Side-chain swaps in a nanobody against a DinB superfamily protein

The target was a DinB superfamily protein from Chitinophaga, possibly a single domain of it.

Target sequence: MSAAIKIIRRSREQLVELIDRTSVNQLNKIPQGFRNNIIWNIGHLLVALEGITYRRAGLPLNVDPVLVTRYGKGSIPAGDTDENEIAEIKSLLVSSIDCIEVCYMREGFANYTPWTTSQGFELPDIDAALAFGAYHEGLHSNCIDTLLKFIQ

Starting nanobody (numbered sequentially along the chain): QVQLQESGGGLVQAGGSLRLSCAASGNTRGIYRTGWYRQAPGKEREFVAGILQYGITFYADSVKGRFTISRDNAKNTVYLQMNSLKPEDTAVYYCAVLVRISPSTAETERYWGQGTQVTVSS

A model of the two together, with the target as the first chain:
């Protein structure tokens, strides 16, 4: 199993635990000076990894198009994420990684289209994409940790 | 275009079981995710269970251990086996699918079934 997939999975398990111990109101709170909230960062990790992997390989995403619009790069919260959407996001945090792992083991990402991120990371194949995915989990985990300090 | 037909709903005593079916017709080759949702009177529609590519399943916490989603690809049908039913499971159950729109864009559309009533009496 890829080390990157193991790291991402552990990060997703921690996000599931965070949702379990954080109220809907806290997940949705946008503290003064911030552009988004905890649930946006969690939803963003879910949809972004689908784009970095499946979309760049010409494969369909496992997430609803509504989630892609709401949590994709460049979006901001346009209102509260309700309990039902939080539950759906939570249910996909780890299962989406299980699906990526099966696709990876079956060489389903073989037709990956190389690209460079807006930050200048060159992603020529799925292995580079997954390594970047692990890094990206860390970026948004730090955003979440910071937000947590301001919602108490 | 995809058409979905739910069946298997009905009235059942608490502790009982039902099996819901979601039969898909039309452009079914593009379906890569099927899910079950439910809506109780006075409540918003909520996620129940889903099945992804490769048969990976995922469940709402409220139904884990009691409900099982499965797929029969030969029949283009997804099932929801509901065991240990509780009055709180009373709702209209909807199936929904995500369908790949284009091989070149990885964009998807969601299609809904009409719903089937499940009533669990205490």
């Amino acid at each position: 199993m890829s080390a990157a997939i193991k790291i991402i999975r552990r990060s997703r398990e921690q996000l599931v635990e965070l949702i379990d111990r954080t109220s809907v109101n806290q997940l949705n709170k946008i503290p003064q000076g911030f552009r988004n909230n905890i649930i946006w960062n969690i939803g963003h990790l879910l949809v972004a990894l689908e784009g970095i992997t499946y979309r760049r390989a010409g494969l369909p995403l496992n997430v609803d198009p509504v989630l892609v619009t709401r949590y994709g790069k460049g979006s901001i919260p346009a209102g509260d994420t309700d309990e039902n959407e939080i539950a759906e996001i939570k249910s996909l945090l780890v299962s989406s990684i299980d699906c990526i792992e099966v696709c990876y083991m079956r060489e389903g990402f073989a037709n990956y289209t190389p690209w460079t991120t807006s930050q200048g990371f060159e992603l020529p194949d799925i292995d580079a994409a997954l390594a970047f995915g692990a890094y990206h989990e860390g970026l948004h985990s730090n955003c979440i940790d910071t937000l947590l300090k301001f919602i108490q | 275009q995809v058409q979905l037909q739910e069946s298997g709903g009905g009235l059942v005593q608490a502790g009982g079981s039902l099996r819901l079916s979601c039969a898909a017709s039309g452009n079914t080759r593009g379906i890569y995710r099927t899910g079950w949702y439910r809506q109780a009177p006075g409540k918003e529609r909520e996620f129940v269970a889903g099945i992804l590519q490769y048969g990976i399943t995922f469940y709402a916490d409220s139904v884990k251990g009691r409900f099982t989603i499965s797929r029969d690809n030969a029949k283009n049908t997804v099932y929801l086996q509901m065991n240990s039913l509780k009055p709180e499971d009373t709702a209209v159950y909807y199936c929904a699918v995500l369908v790949r729109i284009s091989p070149s864009t990885a964009e998807t559309e969601r299609y809904w079934g009409q719903g089937t009533q499940v009533t669990v009496s205490s």

All structures and binding outcomes here were predicted by computer, and none was measured.

Trial 1. The Y54P variant was predicted to bind less strongly than the running best, then the starting design. In the binder's CDR2, Tyr54 had lain against Cys99, Val102, Cys103 and Arg106 on a target helix. Proline reached only Cys99 and Val102, and the binder's Leu52 lost contact with target Leu92. The reduced coverage may have contributed in this setting. Tyr54 was retained.

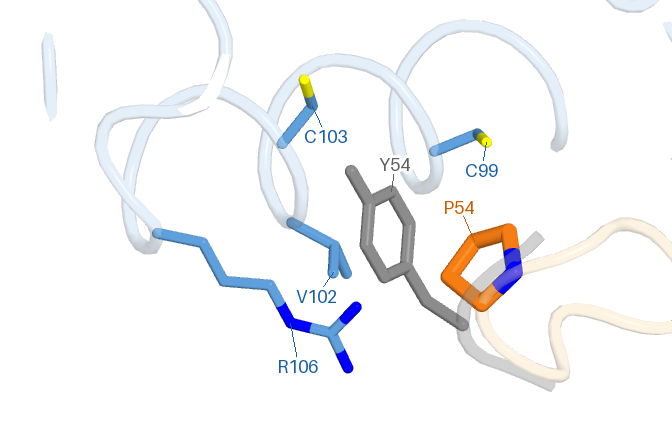
Y54P beside target Cys99, Val102, Cys103 and Arg106, with the old side chain in gray, the new one in orange and target residues in blue. Only one of the repeated predictions is pictured each time, with dashes for its possible hydrogen bonds; the description keeps to bonds found in a majority of the models.

Trial 2. With Y32E, the binder likely ranked below the running best. Tyr32, in CDR1, had rested on Pro60 and Leu61 of a target loop and hydrogen-bonded to the Leu61 backbone. Glutamate kept only the Pro60 contact, although the binder's Gln53 gained contacts with target Pro60 and Asn62. A carboxylate cannot donate a hydrogen bond, which may make it a poor partner for this loop. The swap was dropped.

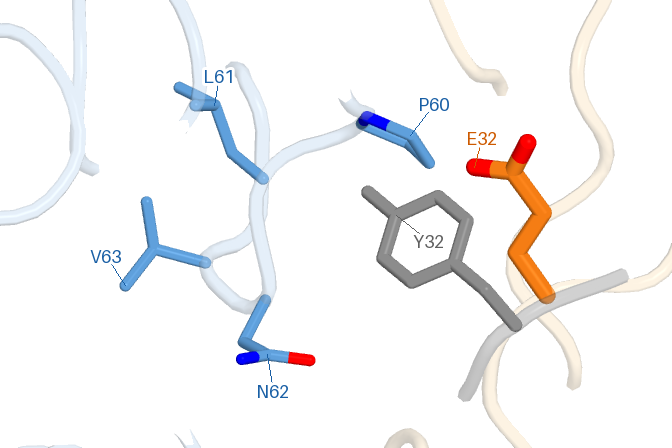
Y32E beside target Pro60, Leu61, Asn62 and Val63.

Trial 3. Swapping in R100M left predicted binding about level with the running best. Arg100, in CDR3, had hydrogen-bonded to the backbone of target Gly58 and leaned on Pro60. Methionine preserved only the Pro60 contact, while the binder's Gln53 formed a hydrogen bond to that proline's backbone. The Gly58 bond appeared dispensable or replaceable here. Arg100 stayed.

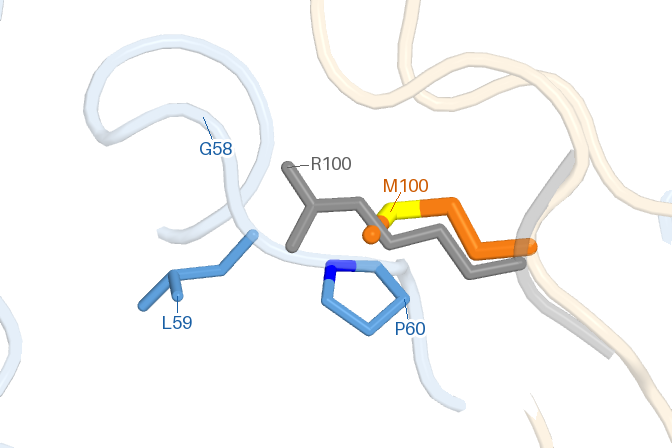
R100M beside target Gly58, Leu59 and Pro60.

Trial 4. The R100L variant was predicted to bind about as strongly as the running best. Like methionine, leucine touched target Pro60 but could not hydrogen-bond to Gly58, and the binder's Ala106 also lost contact with target Arg55. A nonpolar side chain against the proline ring seemed sufficient in this design, but the swap was not carried forward.

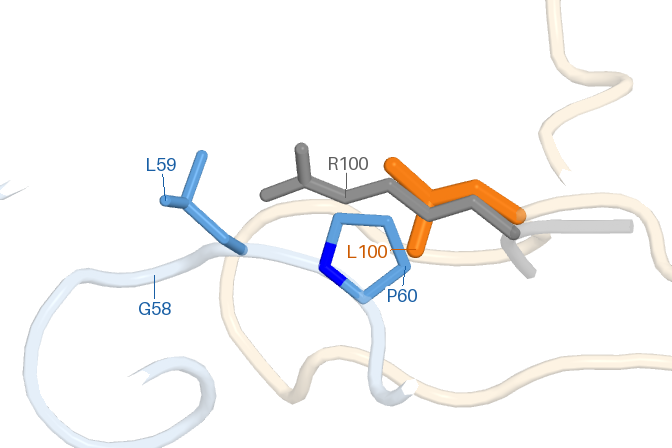
R100L beside target Gly58, Leu59 and Pro60.

Trial 5. With Y59R, the binder likely ranked alongside the running best. Both tyrosine and arginine at this CDR2 position only grazed target Ser91. The position's place at the edge of the interface probably explained why a new positive charge mattered little. Tyr59 was kept.

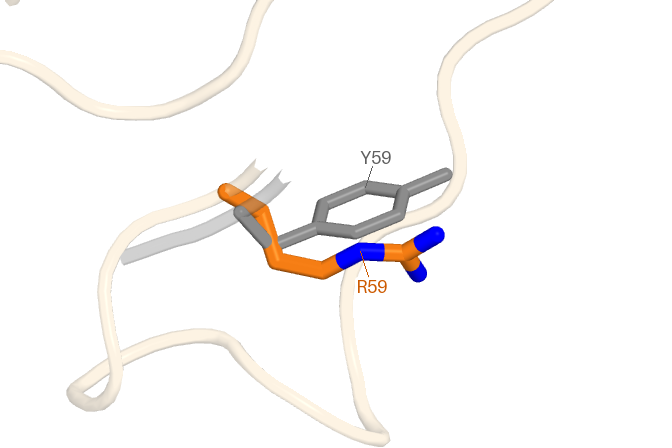
Y59R, with no target residue near enough to be drawn.

Trial 6. Swapping in T105S gave a stronger predicted binder than the running best. Thr105, in CDR3, had made no lasting contact with the target, and serine, smaller by a methyl group, merely brushed target Pro60. So faint a contact did not explain the gain. This variant became the running best.

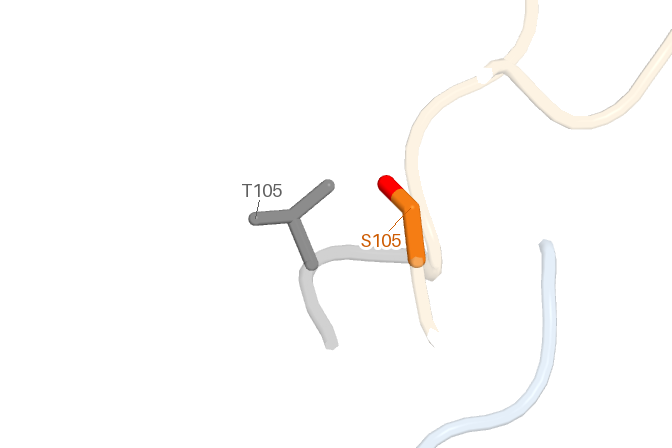
T105S, with no target residue near enough to be drawn.

Trial 7. The L52Y variant was predicted to bind more strongly than the running best. Leu52, in CDR2, had touched target Asn62, Leu92 and Cys99. Tyrosine kept Asn62 and Cys99, exchanged Leu92 for Ser95, and hydrogen-bonded to Ser95 and the Ser96 backbone. The binder's framework residues Tyr37 and Phe47 came against target Glu88 and Ser91, respectively, and its Ile56 shifted from target Ser95 to Val102. A ring tipped with a hydroxyl probably suited this partly polar helix face better than a purely nonpolar side chain. The swap joined T105S in the running best.

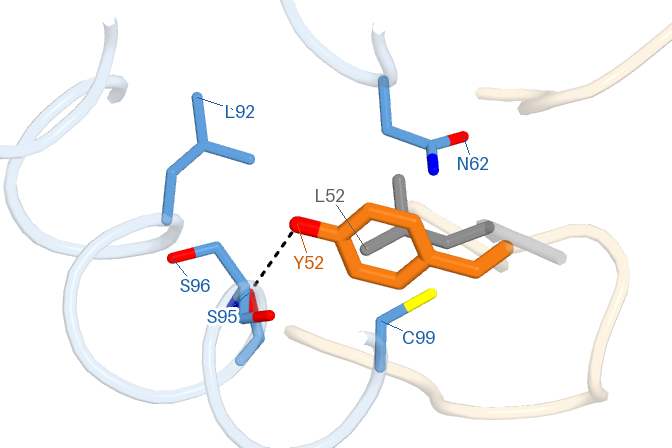
L52Y beside target Asn62, Leu92, Ser95, Ser96 and Cys99.

Trial 8. With R100K, the binder likely ranked far below the running best. Lysine preserved the positive charge and the contact with target Pro60 but lost the Gly58 backbone bond, and the binder's Ala106 came away from target Leu61. Methionine and leucine had lost the same bond without penalty in the starting design, so the contacts did not account for so large a fall. Arg100 was retained.

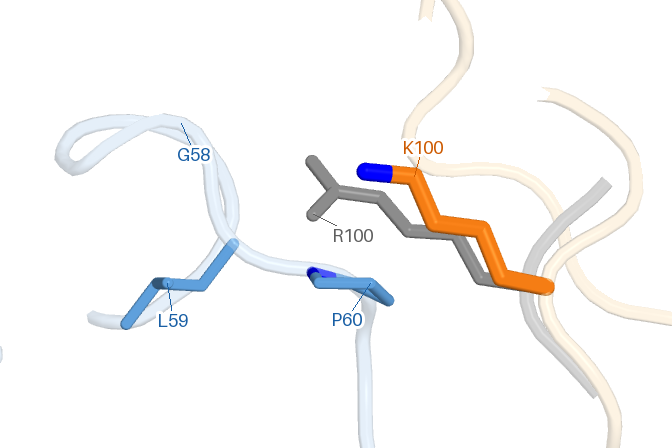
R100K beside target Gly58, Leu59 and Pro60.

Trial 9. Swapping in R33L gave a far weaker predicted binder than the running best. Arg33, in CDR1, had linked the target's loop and helix through a hydrogen bond to the Asn62 backbone and a salt bridge with Glu88. Leucine can form neither, and the variant could not be placed reliably on the target. This suggested that the arginine anchored the interface, and it was kept.

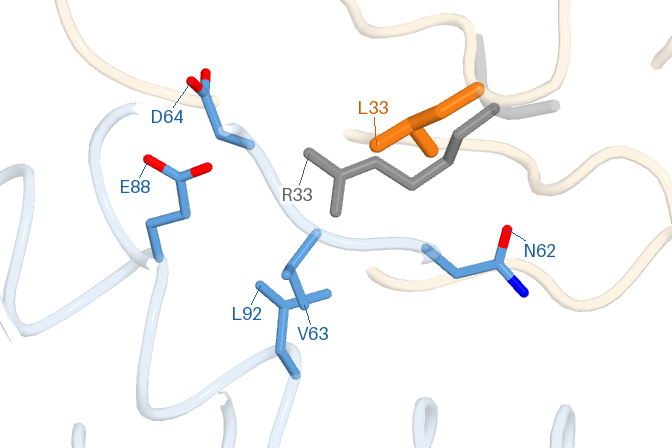
R33L beside target Asn62, Val63, Asp64, Glu88 and Leu92.

Trial 10. The Y54G variant was predicted to bind far less strongly than the running best. Glycine held none of the tyrosine's contacts with target Cys99, Val102, Cys103 and Arg106. The interface also shifted: the binder's Tyr32 moved from target Pro60 to Asn62, its Tyr37 left Glu88, and its Tyr52 left Asn62. New contacts from binder Arg100 to target Asn62 and binder Thr108 to target Pro65 evidently did not compensate. Position 54 seemed to need some hold on the helix, and the swap was dropped.

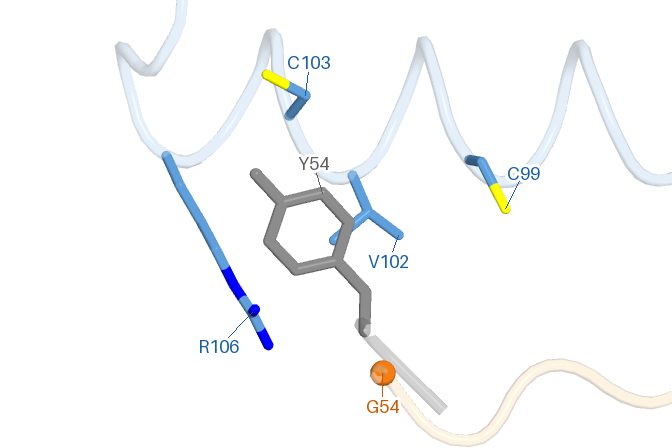
Y54G beside target Cys99, Val102, Cys103 and Arg106.

Trial 11. With Y32N, Y54P and R100Q together, the binder likely ranked above the running best. Tyr32 had by then touched only target Pro60. Asparagine kept that contact and added hydrogen bonds to Asn62 and to the backbones of Pro60 and Leu61. Pro54 retained only target Cys99, Gln100 kept target Pro60 without the Gly58 bond, and the binder's Arg110 lost a salt bridge with target Glu88. An amide, which both donates and accepts hydrogen bonds, plausibly suited the loop, but no swap could be credited individually. Although Y54P had been unfavorable alone in the starting design, all three were carried into the running best.

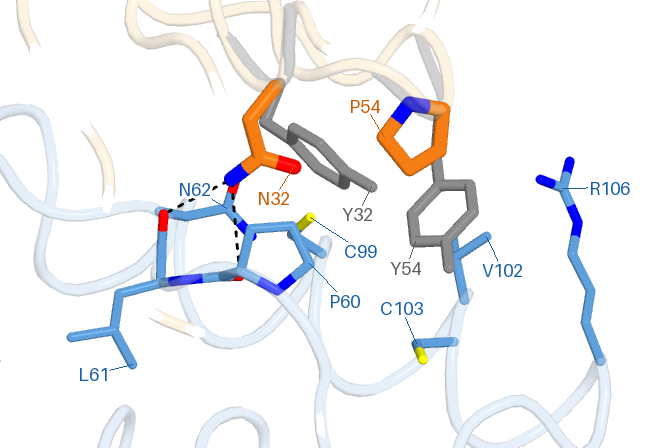
Y54P and Y32N beside target Pro60, Leu61, Asn62, Cys99, Val102, Cys103 and Arg106.

Trial 12. Swapping in P54L left predicted binding much like that of the running best. Leucine extended the proline's contact with target Cys99 to Val102 and Cys103, and the binder's Ile56 also reached Cys99. In this design, covering more of the helix apparently added little once Cys99 was engaged. Pro54 stayed.

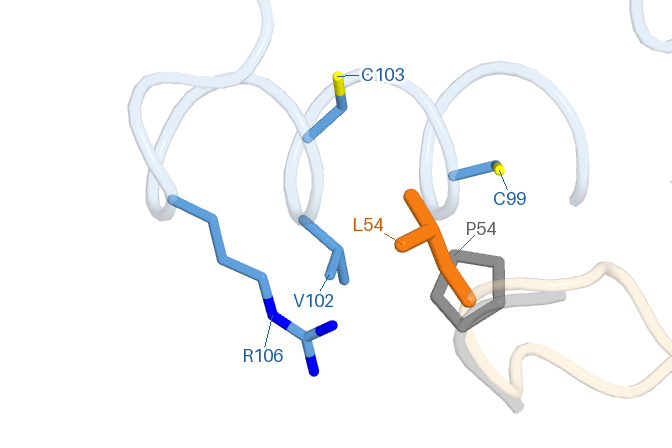
P54L beside target Cys99, Val102, Cys103 and Arg106.

Trial 13. The L98E variant was predicted to bind far less strongly than the running best. Leu98, in CDR3, had sat against Val63 and Asp64 of the target loop. With glutamate, no dependable binding arrangement emerged. The swap removed a nonpolar contact and would have put a negative charge near Asp64, and either could have been costly. Leu98 was retained.

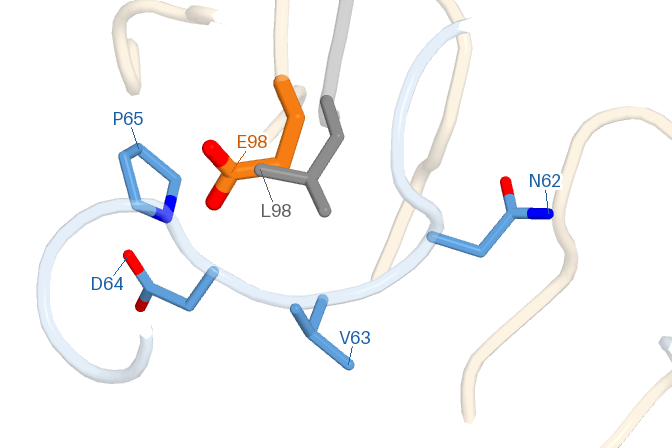
L98E beside target Asn62, Val63, Asp64 and Pro65.

Trial 14. With Y52F, Y59E and S105G together, the binder likely ranked far below the running best. Phe52 still touched target Asn62, Ser95 and Cys99 and added Leu92, but lacked the hydroxyl that had bonded to Ser95 and Ser96. Glu59 grazed target Ser91 as tyrosine had, and Gly105 lost the serine's faint contacts with target Leu59 and Pro60. The binder also lost its Asn32 bond to the Pro60 backbone, its Tyr37 contact with Glu88 and its Glu107 salt bridge with Arg55, while its Glu44 approached the like-charged target Asp82. The missing hydroxyl was a plausible cause, but it was not tested alone. None of the swaps was kept.

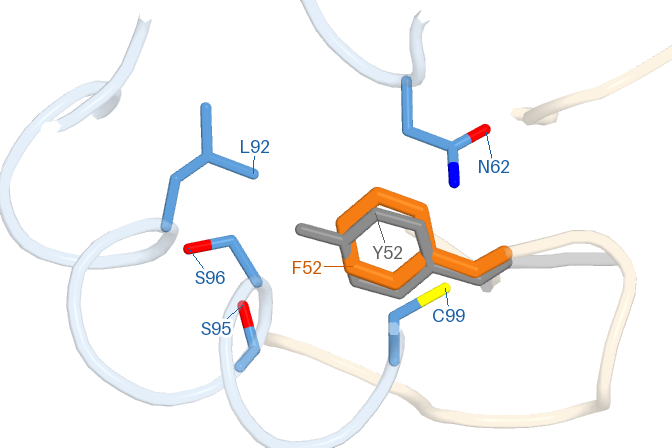
Y52F beside target Asn62, Leu92, Ser95, Ser96 and Cys99.

Trial 15. Swapping in I56V left predicted binding about equal to the running best. Ile56, in CDR2, had touched target Asp98 and Val102, whereas the shorter valine reached only Asp98. The binder's Asn32 also lost its bond to the target Pro60 backbone. Neither lost contact appeared essential, and Ile56 stayed.

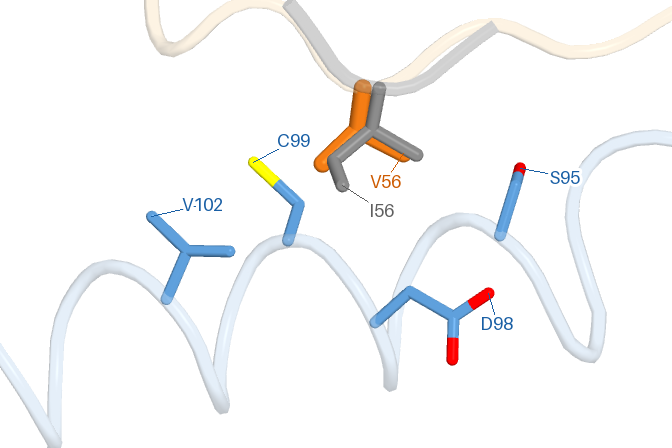
I56V beside target Ser95, Asp98, Cys99 and Val102.

Trial 16. The L98A variant was predicted to bind far less strongly than the running best. With alanine replacing the leucine that had met target Val63 and Asp64, the binder again could not be positioned with confidence. Alanine carries no charge, so this result and L98E together pointed to a need for nonpolar bulk. Leu98 was kept.

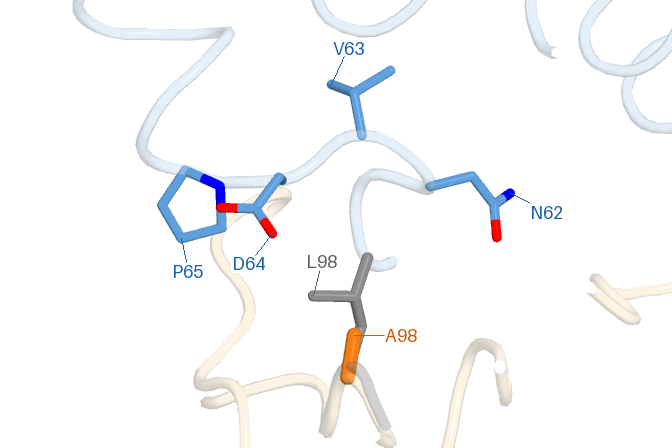
L98A, laid onto the earlier design's pose, beside target Asn62, Val63, Asp64 and Pro65.

Trial 17. With N32G, P54L and F58A together, the binder likely ranked below the running best. Gly32 lost the asparagine's interactions with target Pro60, Leu61 and Asn62, while Leu54 again spanned target Cys99, Val102 and Cys103. In CDR2, Phe58 had covered target Ser91, Leu92 and Ser95, but alanine touched only Ser91. The binder's Arg33 gained contact with target Leu92, and its Ile56 with Ser95 and Cys99. Because P54L alone had been neutral, the cost probably came from N32G, F58A or both. The swaps were dropped.

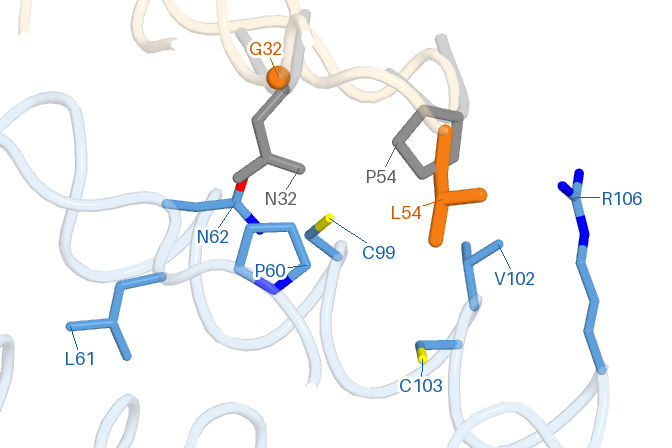
P54L and N32G beside target Pro60, Leu61, Asn62, Cys99, Val102, Cys103 and Arg106.

Trial 18. Swapping in Y52E gave a far weaker predicted binder than the running best. Tyr52 had lain against target Asn62, Ser95 and Cys99 and hydrogen-bonded to Ser95 and the Ser96 backbone. The glutamate variant yielded no trustworthy model of the complex. A charge was probably hard to accommodate at a site that had accepted leucine and favored tyrosine. Tyr52 was retained.

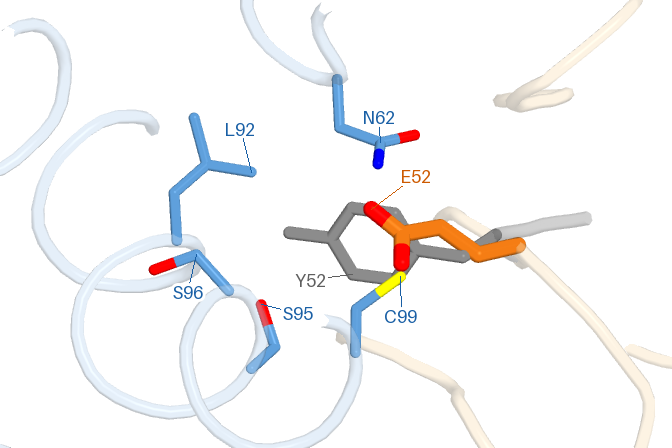
Y52E, laid onto the earlier design's pose, beside target Asn62, Leu92, Ser95, Ser96 and Cys99.

The best design overall came from trial 11 and carried Y32N, L52Y, Y54P, R100Q and T105S. Its interface was modelled with confidence, and it was predicted to bind far more strongly than the starting nanobody.

Final sequence: QVQLQESGGGLVQAGGSLRLSCAASGNTRGINRTGWYRQAPGKEREFVAGIYQPGITFYADSVKGRFTISRDNAKNTVYLQMNSLKPEDTAVYYCAVLVQISPSSAETERYWGQGTQVTVSS

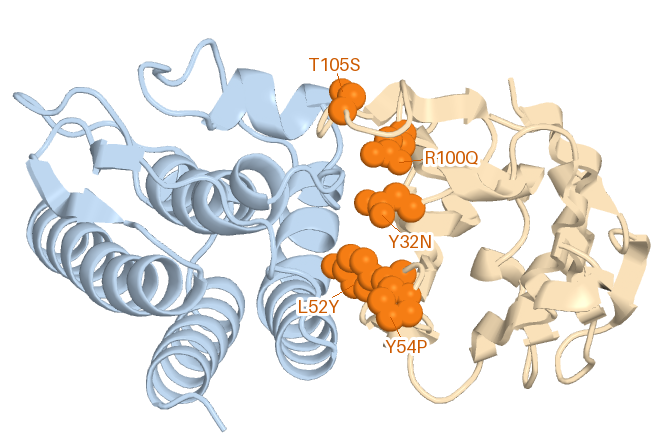
The whole final complex, with the target in pale blue, the binder in pale orange and side chains that differ from the start as orange spheres.

The predictions favored a binder that held both the target's Gly58–Asp64 loop and the helical surface from Asn84 to Val102. The best-supported binder residues were Arg33, linking target Asn62 and Glu88; Tyr52, offering a ring and a hydroxyl around target Ser95, Ser96 and Cys99; and Leu98, supplying nonpolar bulk against target Val63 and Asp64. An amide at binder position 32 for the loop backbone and an aromatic ring at 58 for target Leu92 also appeared favorable, though that evidence came from combined swaps. Binder Asp61, Glu107 and Arg110 formed modelled salt bridges with target Lys90, Arg55 and Asp64, respectively, but were never varied.

Binder position 54 appeared to need a side chain reaching target Cys99, with the best size depending on the rest of the design. Serine was favored over threonine at 105, valine was tolerated at 56 and arginine at 59, and several uncharged residues were accepted at 100. The predictions argued against glutamate at binder positions 32, 52 and 98, leucine at 33, glycine at 54, alanine at 98 and lysine at 100.